Mutating a minibinder against a cyanobacterial ribosome-associated protein

A phenylalanine at the end of a helix, flanked by basic side chains, marks this site on a ribosome-associated protein from Cyanobacteriota. The design placed against it was a helical minibinder of 94 residues. All structures and outcomes here are a model's predictions, and none was checked by experiment.

Target: MKVPPEITYRGVDKTDAIEALVNEKIAKLERFCNYVSSCNVAIEKIHDRPKTGSPYRVRIDVTVPPSHEFVAENSSSEGKQYEPLNAAIRDAFEDAITQVRKLTERQQQSDKAKSH

Starting binder: SELLAALAAESEAALARFNRMMEEAKKTPKGRREIPDVKPVQLKLLGFLVNHDDKAFEKELKKLRKGDNPELMKAMLDAAEAMHKEDKEARAEQ

Co-folded model of the target and the binder:
């Protein structure tokens, strides 16, 4: 990506371990799926006492040319009792990968229609 | 380490070959028919790779290689495998 990925934190302490995890996942996404032009990650603590889902929100803003933008987030309905921040990060990136796949499938079908 | 550097170079070469073949495939009707089959598989393997699910990656790769694969799919599988080998070695070194 021409623009470095940004990681922002709200209510969560930035640690070398979390930075390394997020950057590693971003790097793998970029190397394997080179359609992504930008990827920005926001990590937020929303509750100290979760009643449903994770106390963390991980949002990933992804840009795919031409000028498509989408947002991926961790699922709020899954029980994550151990390492809830790491799990939230993993869930958000799984959502991002899924959305990239769906977007590329729609573009491929559109390209076929235009070529004929 | 020298091993990790060699694995990184192997993975870069495999990715470059796959990406070249993807660009060429977009130019022909046959290639355009093959791309929709490759993309879902690529993203599934990416998910395992990103989440460090080595067992799921290896199981899925083994299953896929038993099938009769077109050249574009084979190139994608080679790139994914090379990335996975590099990733496993990088984690083991840490």
């Amino acid at each position: 990506m021409k623009v470095p990925p940004e990681i922002t934190y709200r209510g969560v302490d930035k640690t070398d371990a979390i930075e390394a995890l997020v950057n590693e996942k971003i790097a793998k996404l970029e190397r394997f799926c080179n359609y992504v032009s930008s990827c920005n990650v926001a990590i937020e603590k929303i509750h100290d006492r979760p009643k449903t889902g994770s106390p963390y929100r991980v949002r990933i803003d992804v840009t795919v040319p031409p000028s498509h933008e989408f947002v991926a987030e961790n699922s709020s309905s899954e029980g994550k009792q151990y390492e809830p921040l790491n799990a939230a990060i993993r869930d958000a990136f799984e959502d991002a990968i899924t959305q990239v796949r769906k977007l590329t499938e729609r573009q491929q079908q559109s390209d076929k229609a235009k070529s004929h | 380490s020298e091993l990790l550097a060699a694995l990184a170079a192997e993975s870069e070469a495999a990715l470059a070959r796959f990406n070249r073949m993807m660009e060429e495939a977009k130019k022909t009707p046959k290639g355009r028919r093959e791309i929709p089959d490759v993309k879902p598989v690529q993203l599934k393997l990416l998910g395992f790779l990103v989440n460090h699910d080595d067992k799921a990656f290896e199981k899925e790769l083994k299953k896929l290689r038993k099938g009769d694969n077109p050249e574009l799919m084979k190139a994608m599988l080679d790139a994914a495998e090379a990335m996975h080998k590099e990733d496993k070695e990088a984690r083991a070194e840490q």

The binder's second helix lay across two target helices, one carrying Lys25, Lys28, Arg31 and Phe32, the other Ile97, Val100, Arg101 and Thr104. Its first and fourth helices closed in around the target's Arg31 and Phe32. Each step mutated the baseline, meaning the best design up to that point, and was compared with it.

1. R32S+E86I made the design far less likely to bind, by the model. The binder's Arg32 had no lasting contact with the target, but its Glu86, in the fourth helix, had formed a salt bridge with target Arg31. Isoleucine cannot pair with that charge, a plausible cause of the decline. This variant, like every later one that was dropped, could not be placed reliably on the target, so the explanations are inferences from the baseline's contacts.

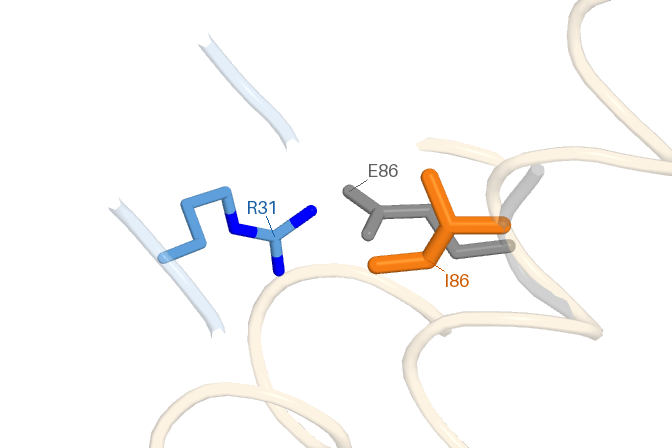
E86I beside target Arg31, with the old side chain in gray, the new one in orange and target residues in blue. Here and below, any dashes link polar atoms that lie close in one sampled model; only those that persist from model to model count as bonds in the text.

2. L43R+L46I gave a much poorer predicted binder. Both leucines lay in the second helix, Leu43 against target Val100 and Arg101, and Leu46 among target Lys28, Leu29, Phe32 and Ile97. The new arginine may have been repelled by Arg101, while isoleucine, which branches nearer the backbone, may have filled the central hydrophobic patch less well. Both mutations were dropped.

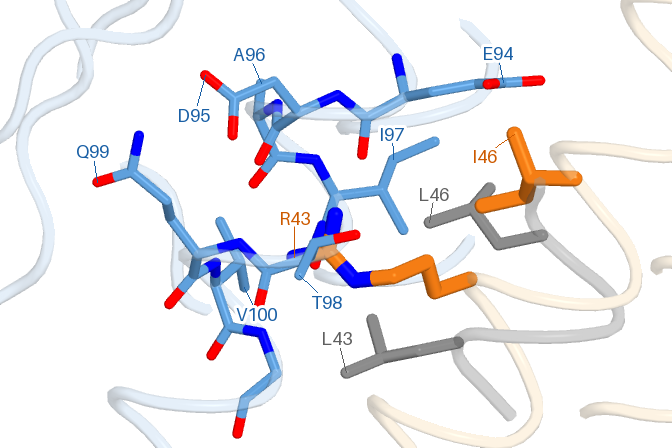
L43R and L46I with target residues including Ile97, Val100 and Arg101.

3. With I35Y+Q42F+H52Y, the modelled chance of binding fell sharply. The binder's Ile35 had only grazed target Gln108, and its loop residue His52 had hydrogen-bonded to target Glu24. Gln42, in the second helix, had rested on target Phe32 and hydrogen-bonded to its backbone. Phenylalanine cannot make that bond, although any of the new rings could have caused crowding. The baseline stayed.

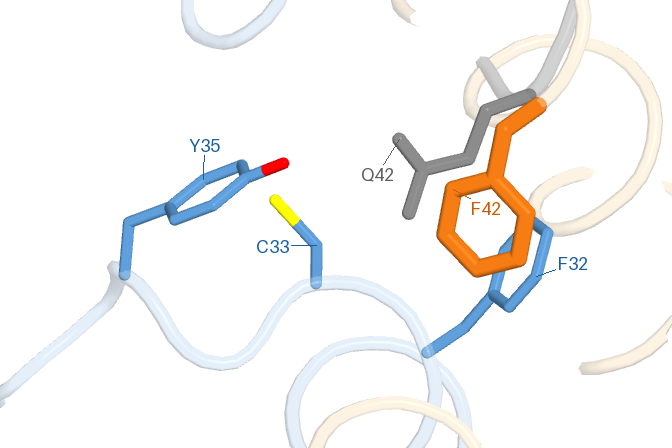
Q42F near target Phe32, Cys33 and Tyr35.

4. L15W+L49D was a far poorer predicted binder and was discarded. Leu15, in the first helix, had leaned on target Arg31 and Phe32, where tryptophan may be too bulky. Leu49, in the second, had lain against target Lys28. Aspartate might seem a natural partner for lysine, but much of a lysine is hydrocarbon, which leucine covers better.

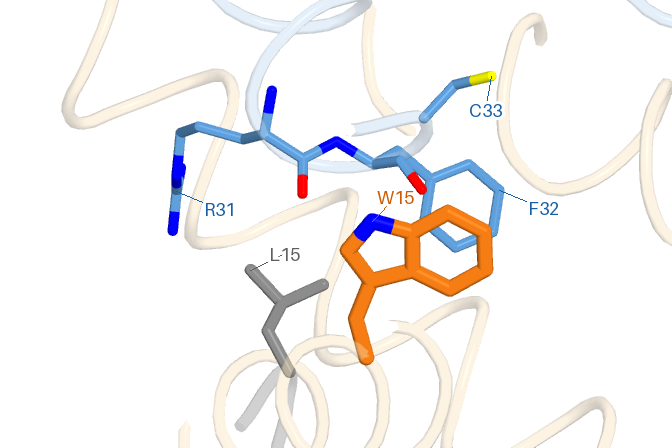
L15W near target Arg31, Phe32 and Cys33.

5. L15K+V50A left the design much less likely to bind, by the model, and was not kept. Lysine at binder position 15 would bring a positive charge up to target Arg31. Val50, late in the second helix, had touched target Lys25, Lys28 and Ile97. Alanine could retain its backbone hydrogen bond to Lys25 but would offer less surface for packing.

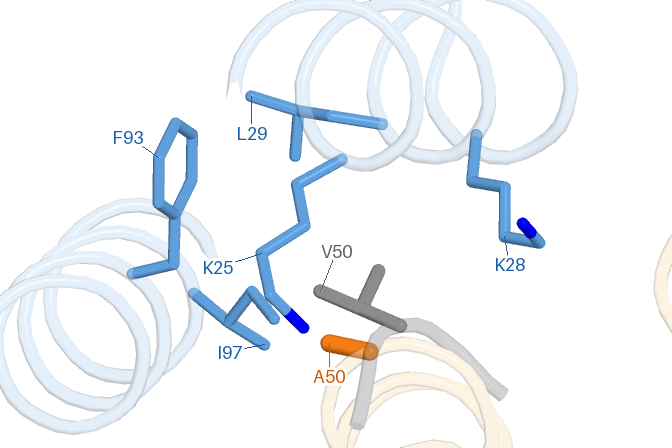
V50A among target Lys25, Lys28, Leu29, Phe93 and Ile97.

6. L46I+V50Y also produced a far poorer predicted binder. These binder positions sat one helical turn apart and shared target Lys28 and Ile97, so the pair reshaped the middle of the interface. Tyrosine may not have fitted the space that held valine. L46I had now appeared in two discarded variants, though never alone.

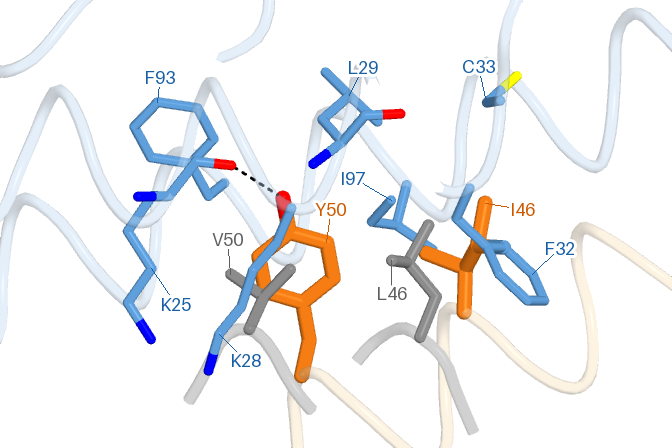
L46I and V50Y with target residues including Lys28, Leu29, Phe32 and Ile97.

7. After K26R+R32H+L46Q, the model judged binding much less likely, and the baseline was unchanged. Neither Lys26 nor Arg32 of the binder had held a persistent contact with the target, which makes L46Q the natural suspect. It would put a polar amide against target Leu29, Phe32 and Ile97, whose side chains offer no hydrogen bonds to repay the loss of water.

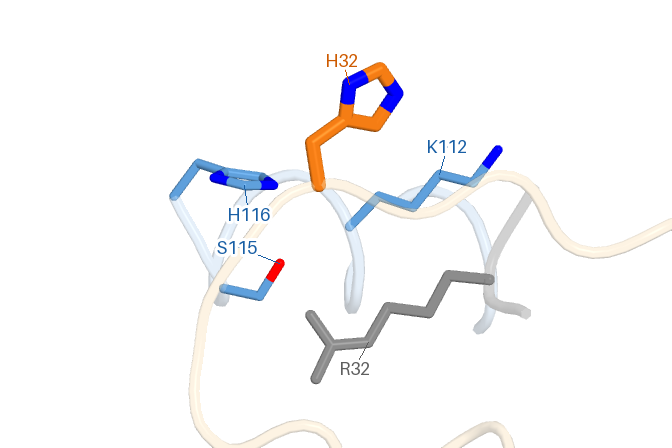
R32H near target Lys112, Ser115 and His116.

8. L15Q+R32Q+N51S made a much poorer predicted binder. The binder's Asn51, at the end of the second helix, had only brushed target Lys25, Arg90 and Glu94. The clearer loss was Leu15, whose nonpolar surface probably suited target Arg31 and Phe32 better than glutamine would. None of these mutations was retained.

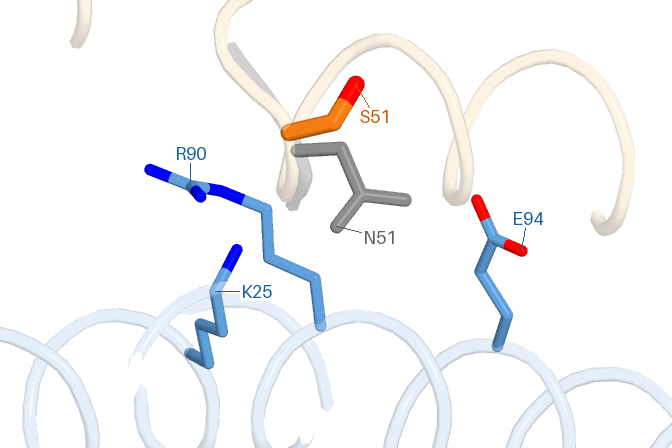
N51S near target Lys25, Arg90 and Glu94.

9. R32L+Q42A was far less likely to bind, by the model, and was set aside. Alanine at binder position 42 would give up the hydrogen bond to the backbone of target Phe32 and most of the packing there. Every variant that replaced the binder's Arg32 had also altered an interface residue, so that arginine's own importance remained unknown.

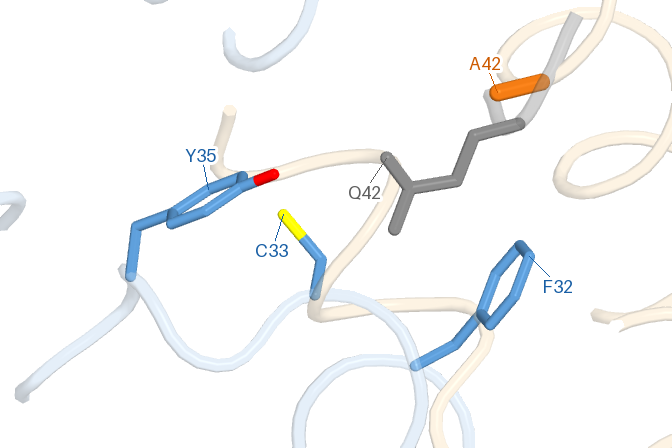
Q42A near target Phe32, Cys33 and Tyr35.

10. N19G+K26V yielded a far poorer predicted binder and was dropped. In the binder's first helix, Asn19 had scarcely reached target Asn34, and Lys26 had no regular partner on the target. The contacts do not explain so large a decline. Glycine and valine both favor helices less than the residues they replaced, so the binder's own structure may have suffered.

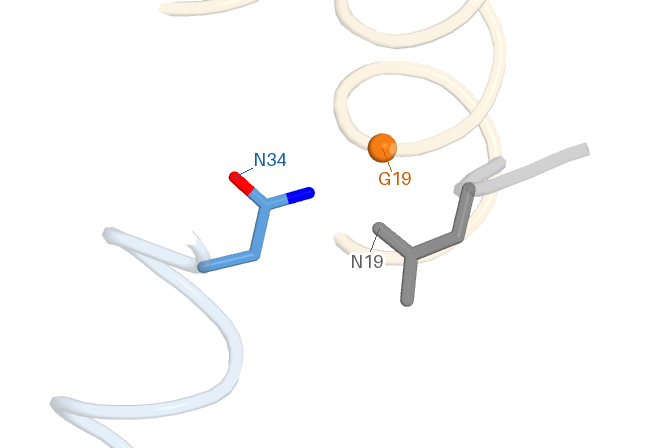
N19G beside target Asn34.

11. L15I+V50D made the design more likely to bind, by the model, and became the baseline. Ile15 kept the contact with target Arg31 but no longer reached Phe32. Asp50 kept the backbone hydrogen bond to target Lys25 and the packing on Lys25 and Ile97, lost touch with Lys28, and added a salt bridge to Lys25. Elsewhere, binder Glu12 paired with target Arg31, while Pro36 met target Asp111 and Asp37 hydrogen-bonded to target Gln108. The binder lost its His52 bond to Glu24, its Met83 contact with Arg31 and its Asp87 packing on Lys28. The new charge pairs may have helped, but neither mutation can be credited alone.

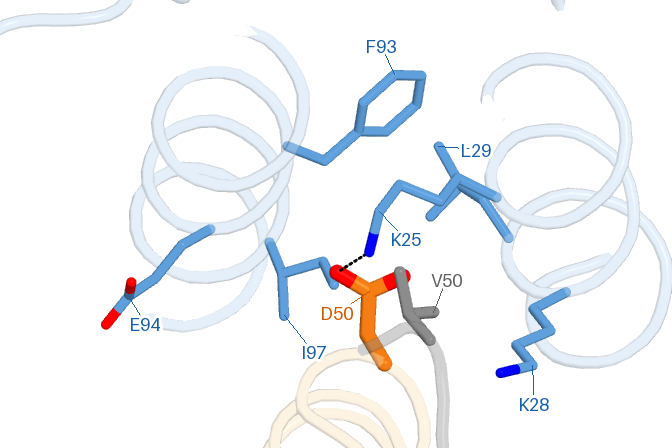
V50D with target residues including Lys25, Lys28 and Ile97.

12. K39N+L46F+E86D was a much poorer predicted binder than the new baseline, which stayed. Lys39, in the second helix, had stretched along target Tyr35 and Thr104, a reach that asparagine lacks. Phenylalanine may have overfilled the space around binder Leu46. Aspartate kept the charge of binder Glu86 but might have been too short to meet target Arg31.

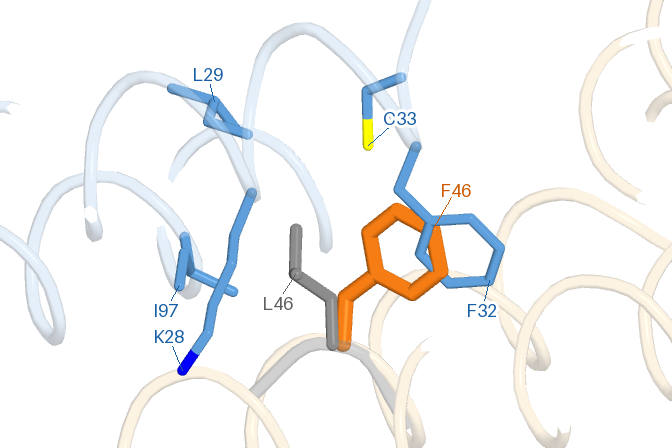
L46F among target Lys28, Leu29, Phe32, Cys33 and Ile97.

13. N19Q+Q42W greatly lowered the modelled likelihood of binding and was rejected. In this baseline, binder Asn19 hydrogen-bonded to target Asn34, and Gln42 bonded to target Tyr35 as well as the Phe32 backbone. Lengthening the first amide and exchanging the second for a bulky ring probably upset the geometry along this edge of the site.

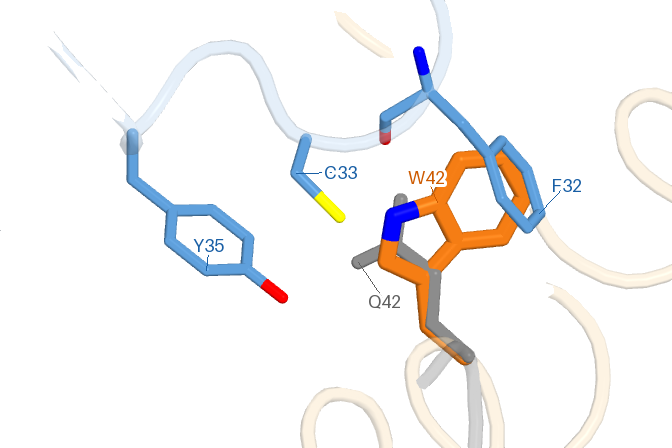
Q42W near target Phe32, Cys33 and Tyr35.

14. K39R+D50V gave a far better predicted binder, and both mutations were carried forward. Arg39 lay on target Tyr35 and Thr104 as lysine had, perhaps fitting better with its flat guanidinium group. The restored Val50 gave up the salt bridge but kept the backbone bond to target Lys25 and nestled against Lys25, Lys28, Phe93 and Ile97. Binder Leu43 also reached target Ile97, and Asn51 hydrogen-bonded to target Lys25 and Arg90. Meanwhile, binder Pro36 left target Asp111, and Asp37 lost its links to target Gln108 and Lys112. Fuller hydrophobic packing may have outweighed these losses, and the aspartate from step 11 was evidently dispensable.

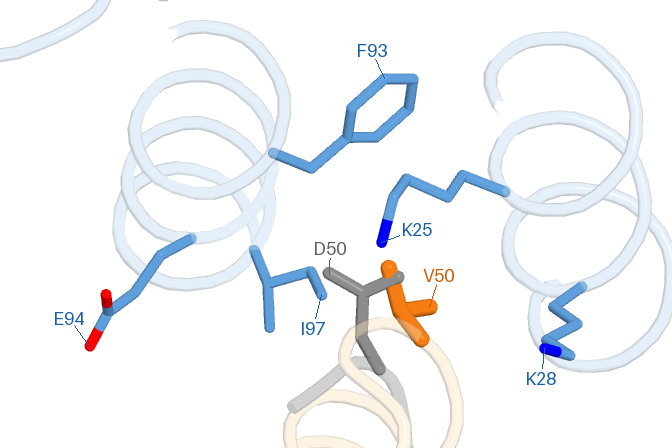
D50V with target Lys25, Lys28, Phe93, Glu94 and Ile97.

15. With L49I+M76G, the design became much less likely to bind, by the model, and the baseline held. Binder Leu49 had made a backbone hydrogen bond with target Lys28, which isoleucine could preserve only if the helix stayed in place. Met76, in the fourth helix, had covered part of target Phe32. Glycine would remove that cover and could loosen the helix.

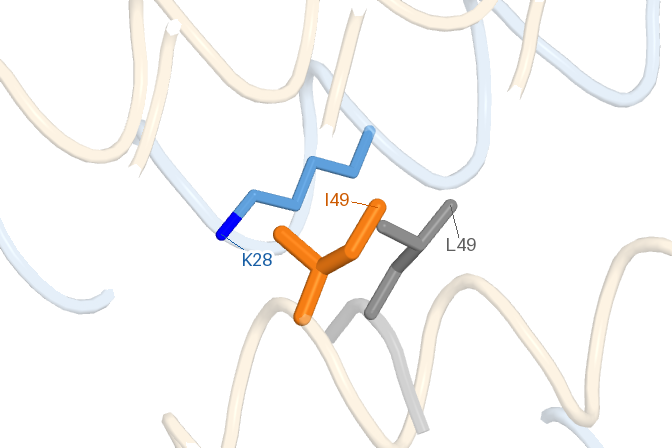
L49I beside target Lys28.

16. I15L+L43A resulted in a far poorer predicted binder and was not adopted. Binder Ile15 had rested on target Arg31, and Leu43 on target Ile97, Val100 and Arg101. Alanine would shed much of the latter packing, while the return to leucine might have shifted the first helix. This step alone could not separate the two effects.

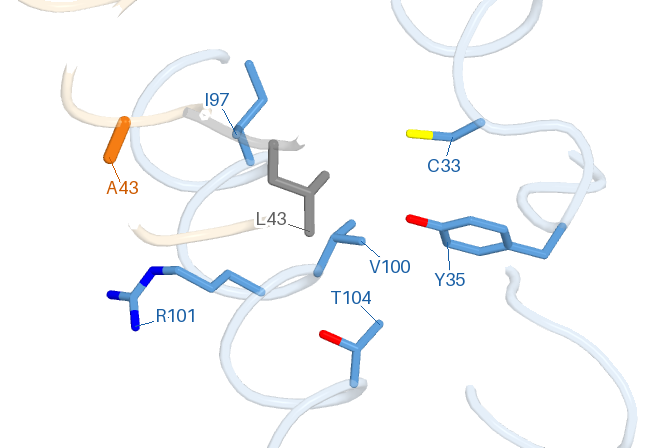
L43A with target residues including Ile97, Val100, Arg101 and Thr104.

17. P36A+L43A+A80G made the design more likely to bind, by the model, and replaced the baseline. Ala36, early in the second helix, touched target Asp111 where proline had touched Gln108. Ala43 retained only target Arg101, and Gly80, in the fourth helix, just skimmed the Phe32 ring that alanine had rested on. Binder Ser11 and Asp37 gained hydrogen bonds to target Arg31 and Gln108 respectively, and Pro40 settled on target Thr104. Binder Val50 lost Phe93, and Asn51 lost its bonds to Lys25 and Arg90. The smaller side chains may have let the second helix reseat. Because L43A was tolerated here, step 16 probably suffered from I15L or from lacking these companion mutations.

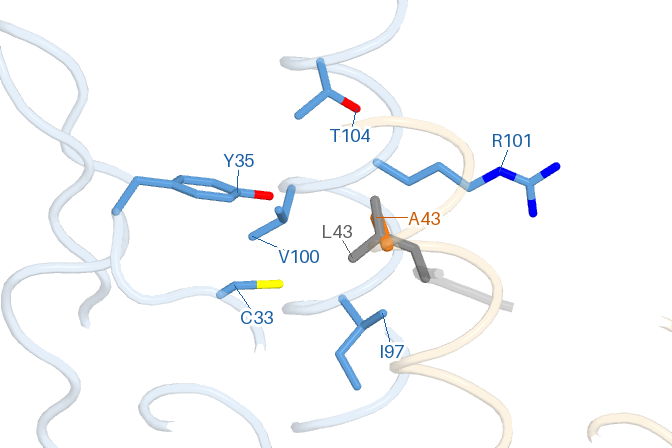
L43A near target Tyr35, Ile97, Val100, Arg101 and Thr104.

18. Q42M+D87K was a much poorer predicted binder and was dropped. Binder Gln42 had touched target Phe32 and Cys33, and methionine, though similar in length, cannot donate its hydrogen bond to the Phe32 backbone. Asp87, in the fourth helix, had formed a salt bridge with target Lys28 while lying near target Glu24. Lysine would relieve the repulsion from Glu24 but set a like charge against Lys28.

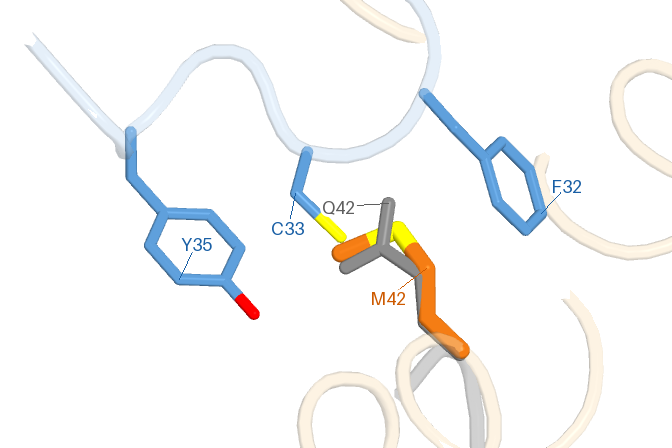
Q42M near target Phe32, Cys33 and Tyr35.

The best design overall came from step 17 and differed from the start by L15I+P36A+K39R+L43A+A80G. It was a far better predicted binder than the starting design, and its interface was modelled with confidence.

Final binder: SELLAALAAESEAAIARFNRMMEEAKKTPKGRREIADVRPVQAKLLGFLVNHDDKAFEKELKKLRKGDNPELMKAMLDAGEAMHKEDKEARAEQ

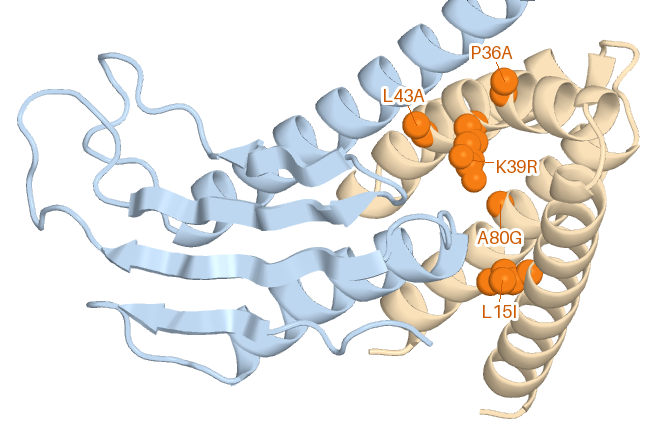
The final complex, with the target in pale blue, the binder in pale orange and side chains that differ from the start as orange spheres.

Since the mutations always came in groups, the preferences at single positions remain inferences. The predictions favor a nonpolar center over target Leu29, Phe32 and Ile97, supplied by binder Leu46 and Val50, with Leu49, Met76 and Met83 helping to enclose Phe32. Beside it, they favor glutamine at position 42 to hydrogen-bond to the Phe32 backbone. Every variant that replaced Leu46 or Gln42 fared much worse in the model.

Around the rim, the predictions favor acidic partners for the target's basic residues, namely Glu12 and Glu86 for Arg31 and Asp87 for Lys28. They also favor isoleucine at position 15 against Arg31, asparagine at 19 facing target Asn34, and a long side chain such as arginine at 39 along target Tyr35 and Thr104. Small residues at binder positions 36, 43 and 80 did well as a set. The predictions argue against large rings at binder positions 15, 42, 46 and 50, a polar residue at 46, and positive charges facing the target's Lys28, Arg31 or Arg101.